# Reshaping a nanobody against a SUKH-3 protein

The target, a SUKH-3 domain-containing protein from Streptomyces (possibly a single domain): MASEVDIQHIREVWDELGIHCSPTALRFVEEFNGTGFDYPRHPLDPGTHSCELNAERASRIVNGEKLRGYEQRTGERLTPVGTAASGPLVLLVAEGGRTYGAYDAFLALYGGSPEEALVHLADRVRPERLD

The starting nanobody, numbered sequentially along its chain: QVQLQESGGGLVQAGGSLRLSCAASGRKFIIISTGWYRQAPGKERELVATITIDGNTGYADSVRGRFTIARDNAKNTVYLQMNSLNPEDTAVYYCNAYVLNLSEGRDGDYWGQGTQVTVSS

The two are predicted to dock like this:
Amino acid sequence: MASEVDIQHIREVWDELGIHCSPTALRFVEEFNGTGFDYPRHPLDPGTHSCELNAERASRIVNGEKLRGYEQRTGERLTPVGTAASGPLVLLVAEGGRTYGAYDAFLALYGGSPEEALVHLADRVRPERLD
Amino acid sequence: QVQLQESGGGLVQAGGSLRLSCAASGRKFIIISTGWYRQAPGKERELVATITIDGNTGYADSVRGRFTIARDNAKNTVYLQMNSLNPEDTAVYYCNAYVLNLSEGRDGDYWGQGTQVTVSS
């Protein structure tokens, strides 16, 4: 569960890394940082994937050059708030709430809000891929 | 712990309207889908209306065109607008929510205690 000390630290991490701190991403992190859930893998691949809402780890995992690339491809400033698919997928929240998942060249829209994106992730809803 | 609280039930004349509300309270949860069920005396509980986080709705045939479900995600509240009520709509109406509970890292169903709707002829 996020505390005031944890939130201040996360804001400092974003500032240190030159990452945009949007009110939408901050509101989401204040409520959900430090939580997570497991969700099913592909039906023919038994087991689970995990989603971890850890804004500091997500922010340190994403490469700054790649983050700028994602921002160019979406046209939005993006704030990392967590990871999914047991590690490689970084969840990125835009100022207006649109929430993307990205790793390497893959970039896709998971929802119009971070809450919607988490539900879509858990339900294996196909995301909208971007070039 | 997620809790659901219904309101808005009561007695109404046939042809009248009522608006039911269901407020979800708790911490660290996201409502995946939510809706209303009803149970009349001597009958099985039946689905009335549902709405997903994406806004997709579903209605029982018996209420389609008369009832409208809506959700306010900021308030974690779902509404059922019931118009053109007839005596066959008399029942206890129950709110249900299917929830992703992030403090527990899993999903689950929650139910309200019900609110009585009585439609007199």

The site joins the target's helical residues E31, F32 and much of E115 to D123 with strand residues T35 to D38. All structures and binding effects here are computed, not measured. Each trial modifies the incumbent, the best design so far, and every replacement is in the binder.

## Trial 1: I53Y

I53, in CDR2, rests against the target's E115, E116 and V119. Would swapping the incumbent for the I53Y variant improve predicted binding?

No, it is a large setback, and the complex cannot be modelled reliably. A long aromatic ring may not fit where compact isoleucine lies against the helix.

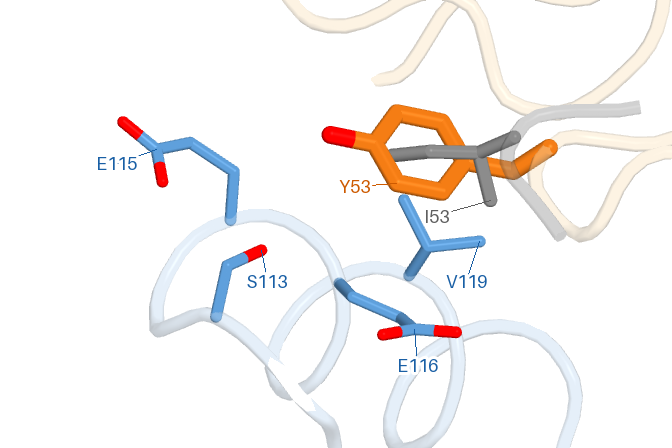
I53Y beside target E115, E116 and V119, with the old side chain gray, the new one orange and target residues blue. Throughout, dashed lines are the polar contacts of just the one model drawn; only those that persist from model to model count as bonds in the text.

## Trial 2: G58N/S103A

Neither G58 in CDR2 nor S103 in CDR3 consistently touches the target. Does G58N/S103A push predicted affinity up or down?

Up, and this variant becomes the incumbent. Both positions remain out of contact, while binder K28 gains packing against target T35. The loops may settle differently, but neither replacement can be credited alone.

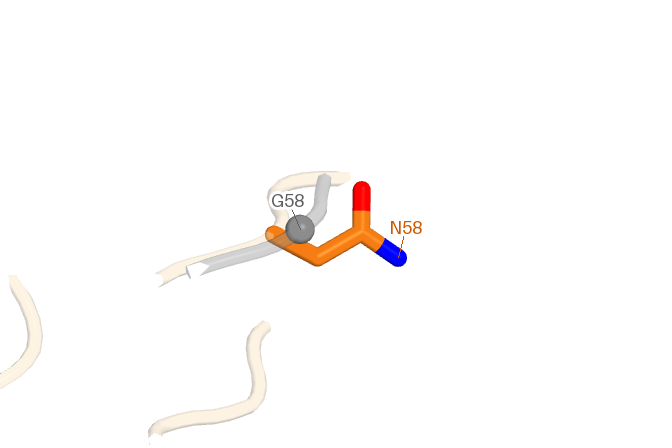
G58N, with no target residue close enough to draw.

## Trial 3: L100Y

L100, in CDR3, leans on target F37. Does L100Y compromise modelled binding relative to the incumbent?

Yes, severely. Tyrosine still meets F37, so the contacts do not explain the loss. Leucine's shape may suit this spot better than a flat ring.

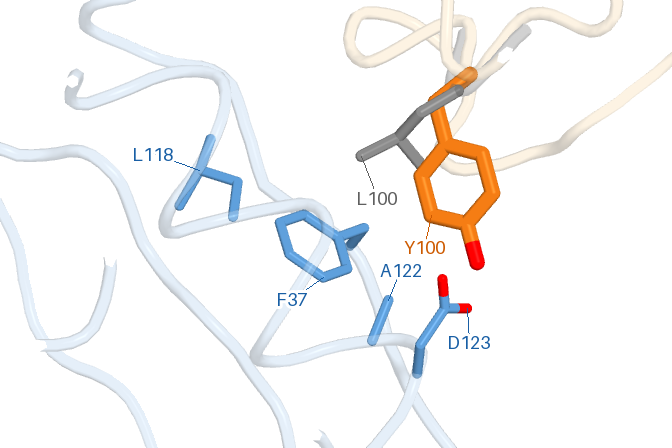
L100Y near target F37, L118, A122 and D123.

## Trial 4: I53S/D54N

I53 covers target E115, E116 and V119. D54 touches and hydrogen-bonds to H120, but lies near the like-charged E116. Would I53S/D54N hurt how the binder sticks?

Yes, it is predicted to hurt badly, and no dependable binding arrangement emerges. Any relief from removing D54's charge may be outweighed by losing isoleucine's hydrophobic surface, though the effects cannot be separated.

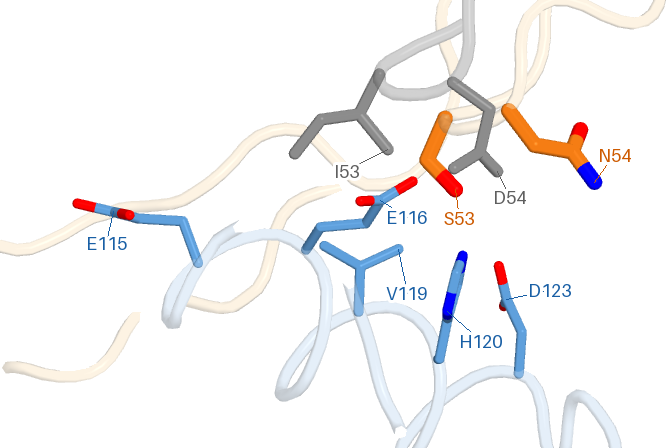
I53S/D54N near target E116, V119 and H120.

## Trial 5: D54E

D54 bonds to target H120, close to acidic E116. Would trading the incumbent for D54E improve expected binding?

No, it is a setback. Glutamate keeps the hydrogen bond and packing with H120, along with the nearby like charge. Contacts alone give no explanation, though a longer, more flexible side chain may cost more to hold still.

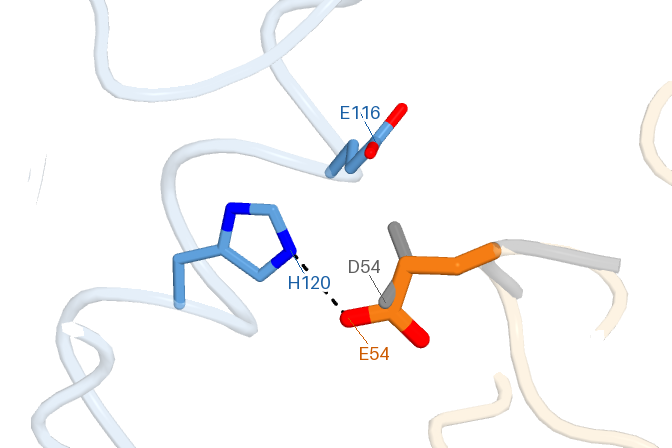
D54E beside target E116 and H120.

## Trial 6: F29L/I53T

F29, in CDR1, only grazes target F32, while I53 lies on E115, E116 and V119. Which way does F29L/I53T move predicted affinity?

Far down, with the binder's placement left uncertain. Threonine retains isoleucine's branching but is smaller and more polar, probably a poor exchange against V119. F29L may contribute too.

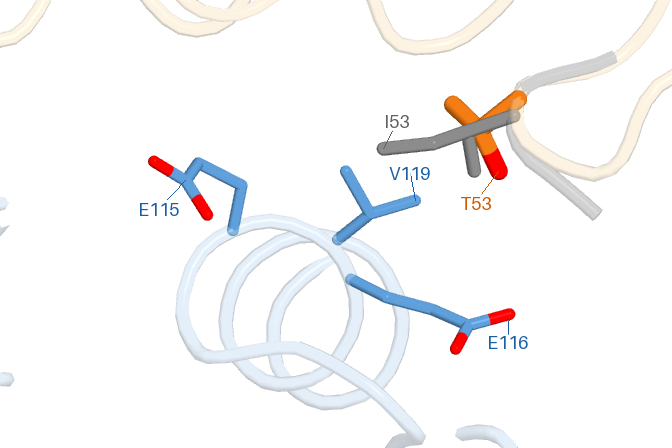
I53T near target E115, E116 and V119.

## Trial 7: R27G/I53R

R27, in CDR1, contacts target M1, and I53 contacts E115, E116 and V119. Does R27G/I53R compromise computed binding?

Yes, greatly. G27 lets go of the target, and R53 merely brushes its neighbours, forming no salt bridge. Binder K28 loses its backbone hydrogen bond to E31, and D54 its packing against H120. Position 53 seems to need close packing more than opposite charge, although R27G confounds the comparison.

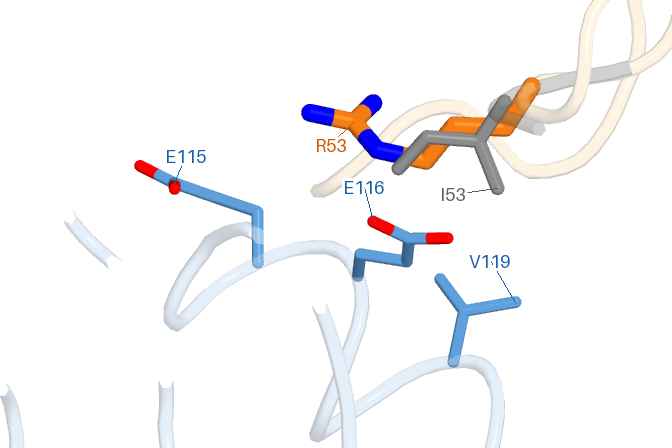
I53R near target E115, E116 and V119.

## Trial 8: I53D/L100F

I53 sits against target E115, E116 and V119, and L100 against F37. Would I53D/L100F hurt the binder's hold?

Yes, a large loss is predicted, without a trustworthy model of the complex. Aspartate would bring negative charge toward glutamates, and phenylalanine puts a ring where tyrosine fared poorly. Either could be responsible.

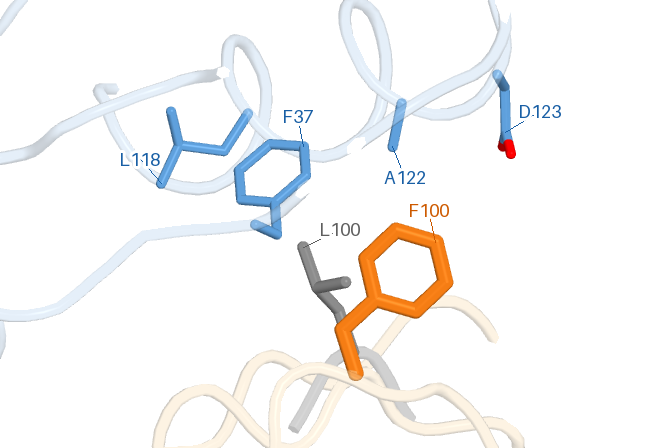
L100F, laid onto the incumbent's pose, near target F37, L118 and A122.

## Trial 9: L102F

L102, in CDR3, nestles against target F32, T35 and F37. Would L102F give better predicted binding than the incumbent?

No, far worse. Phenylalanine keeps those partners and reaches L118, but binder L100 loses F37. The larger ring probably displaces its neighbour, so an added contact need not mean a better fit.

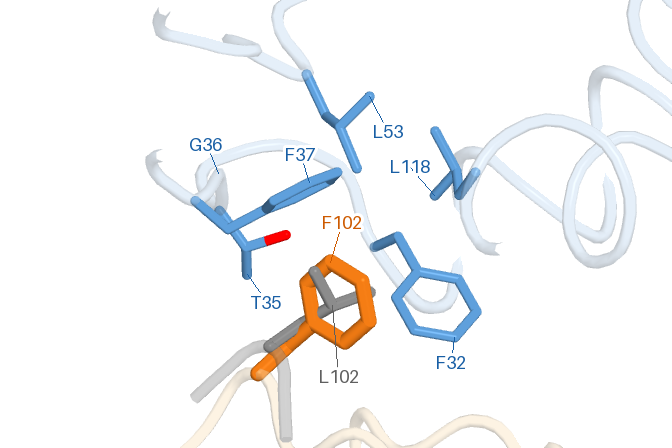
L102F among target F32, T35, F37 and L118.

## Trial 10: I53H/L102W

I53 meets target E115, E116 and V119, while L102 meets F32, T35 and F37. Does I53H/L102W send modelled affinity up or down?

Sharply down, and the binder finds no convincing position. Both replacements put rings where branched aliphatic side chains sat, so crowding is plausible at either site.

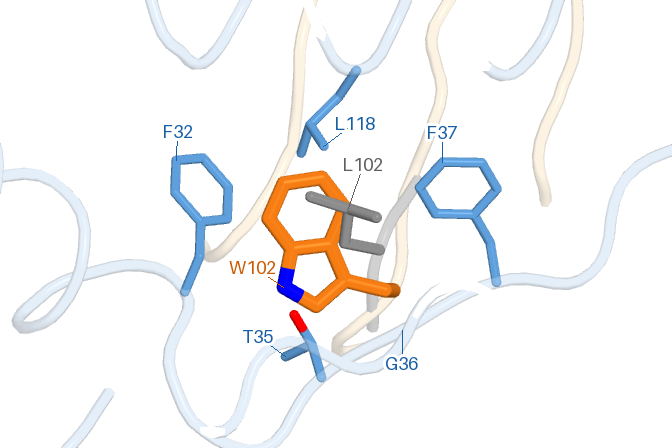
L102W, laid onto the incumbent's pose, near target F32, T35 and F37.

## Trial 11: Y98E/E104L

Y98 and E104, both in CDR3, have no lasting contact with the target. Does Y98E/E104L compromise predicted binding?

No, it is an improvement, and it joins G58N/S103A in the incumbent. Neither new residue engages the target, so direct contacts cannot explain the gain. The pair may influence the loop's shape or charge distribution.

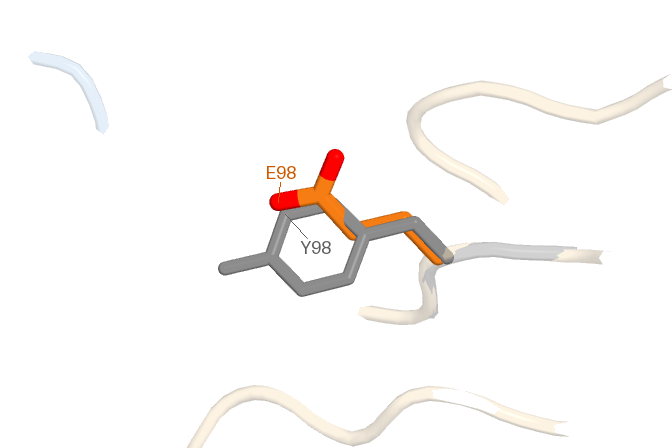
Y98E, with no target residue near enough to show.

## Trial 12: F29M/L100P

F29 skims target F32, and L100 now touches L118 as well as F37. Would F29M/L100P weaken the binder's grip?

Yes, heavily, by prediction, and the complex becomes uncertain. Proline shortens the hydrophobic reach and constrains the CDR3 backbone, a plausible cause, though F29M is not tested separately.

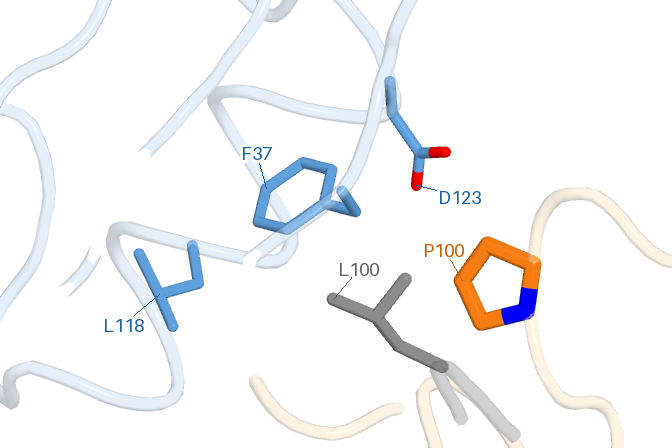
L100P, laid onto the incumbent's pose, near target F37, L118 and D123.

## Trial 13: L102I/G105I

L102 lies against target F32, T35 and F37, and G105 passes lightly over G36, F37 and D38. Would switching to L102I/G105I improve expected binding?

No, it is a major setback, with no reliable docking. Isoleucine branches nearer the backbone than leucine, which may spoil the fit at 102, and adds bulk at 105 where glycine has no side chain.

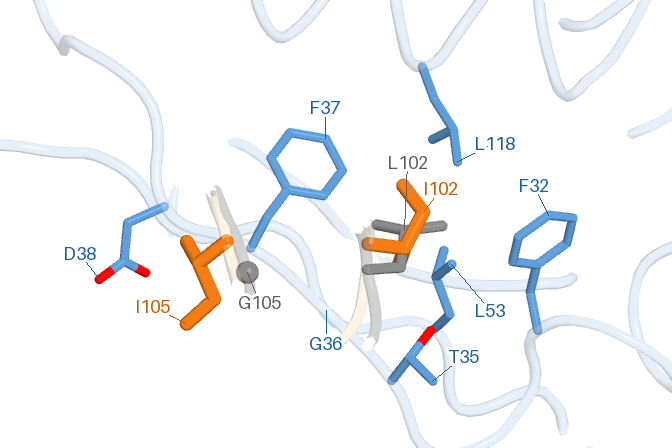
L102I/G105I near target F32, T35, G36, F37 and D38.

## Trial 14: F29L/L102N

F29 makes glancing contact with target F32, while L102 rests on F32, T35 and F37. Does F29L/L102N raise or lower predicted affinity?

It lowers it greatly, leaving the binding geometry unresolved. Asparagine approximates leucine's size, but its polar amide probably suits the aromatic patch poorly. F29L may share the blame.

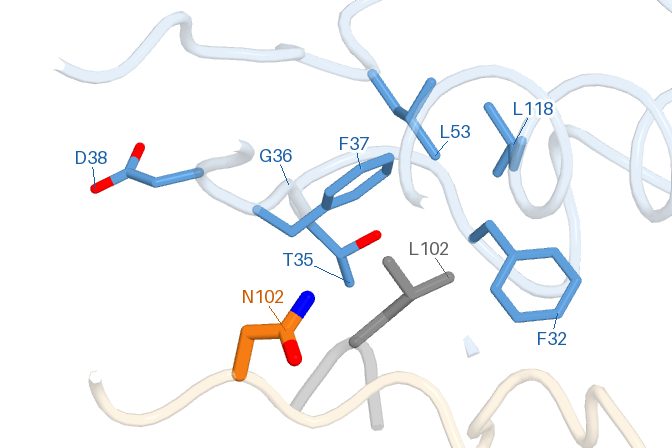
L102N, laid onto the incumbent's pose, near target F32, T35 and F37.

## Trial 15: G105Y

G105 lies just within reach of target G36, F37 and D38. Does G105Y compromise modelled binding?

Yes, it does, even though tyrosine presses against T35, G36 and F37 and binder K28 gains a hydrogen bond to E31's backbone. These contacts do not account for the decline. The loop may need glycine's flexibility or small size, which would also fit the G105I variant.

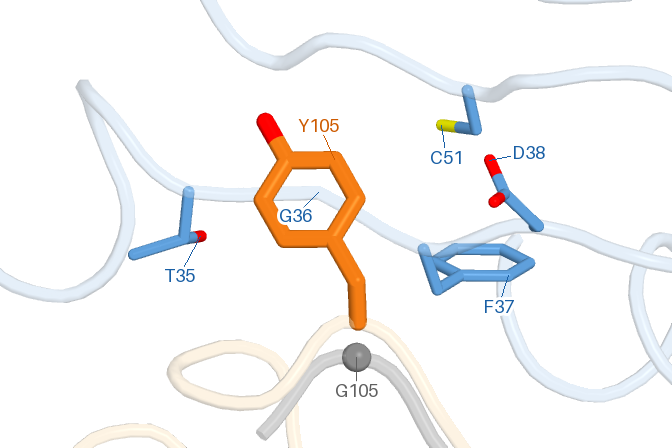
G105Y beside target T35, G36 and F37.

## Trial 16: D107K

D107, in CDR3, sits near the like-charged target D123. Would D107K hurt how the binder sticks?

No, it is predicted to help, and it enters the incumbent. K107 forms a salt bridge with D123, and binder L100 gains contact with A122. Turning repulsion into attraction is the likely reason.

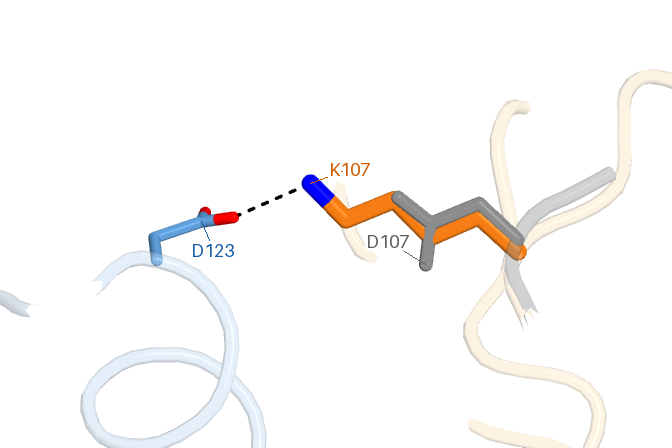
D107K beside target D123.

## Trial 17: R27S/F29E

R27 now only brushes target M1 and E31, and F29 grazes F32. Would exchanging the incumbent for R27S/F29E improve predicted binding?

No, it is a large setback. S27 stays faintly in touch with E31, and E29 with F32, while binder K28 trades T35 for M1. Making CDR1 more negative near E31 may be unfavorable, or F29 may support the loop's shape.

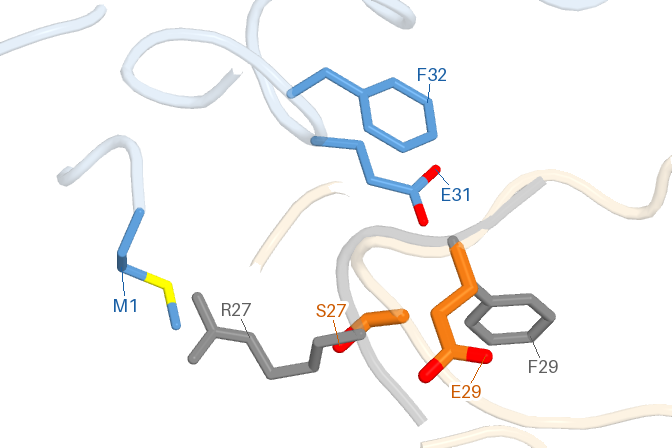
R27S/F29E near target M1, E31 and F32.

## What this target wants

The best design carries G58N/Y98E/S103A/E104L/D107K. Its interface is modelled with confidence, and its predicted binding is far better than the start's.

Its sequence: QVQLQESGGGLVQAGGSLRLSCAASGRKFIIISTGWYRQAPGKERELVATITIDGNTNYADSVRGRFTIARDNAKNTVYLQMNSLNPEDTAVYYCNAEVLNLALGRKGDYWGQGTQVTVSS

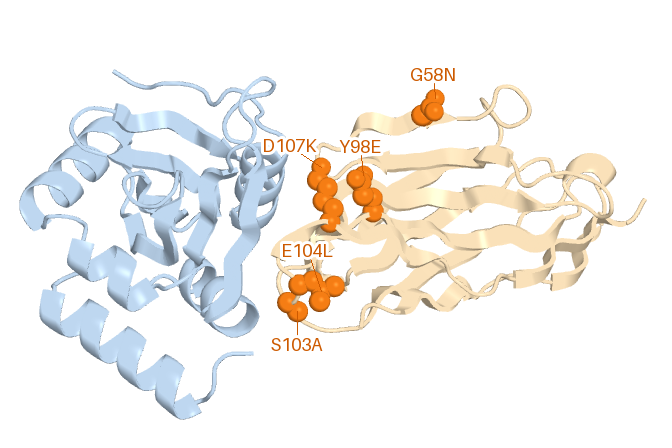
The final complex, with the target pale blue, the binder pale orange and side chains differing from the start as orange spheres.

The predictions favor a core of branched aliphatic side chains: binder I53 against target E115, E116 and V119, L100 against F37, L118 and A122, and L102 against F32, T35 and F37. Binder I30, on F32, E115 and L118, and I32, on V119, extend this surface but are untested.

Around that core, they favor lysine at 107 opposite target D123, aspartate over glutamate at 54 for H120, and glycine at 105. Binder K28, also untested, touches T35 and bonds to E31 through its backbone. The replacements at 58, 98, 103 and 104 help as pairs, apparently indirectly.

The predictions argue against aromatic rings at 53, 100 and 102, and against bulk at 105. Polar or charged residues in the core, proline at 100, isoleucine at 102 and changes to R27 or F29 also look risky, though each appears only alongside another replacement.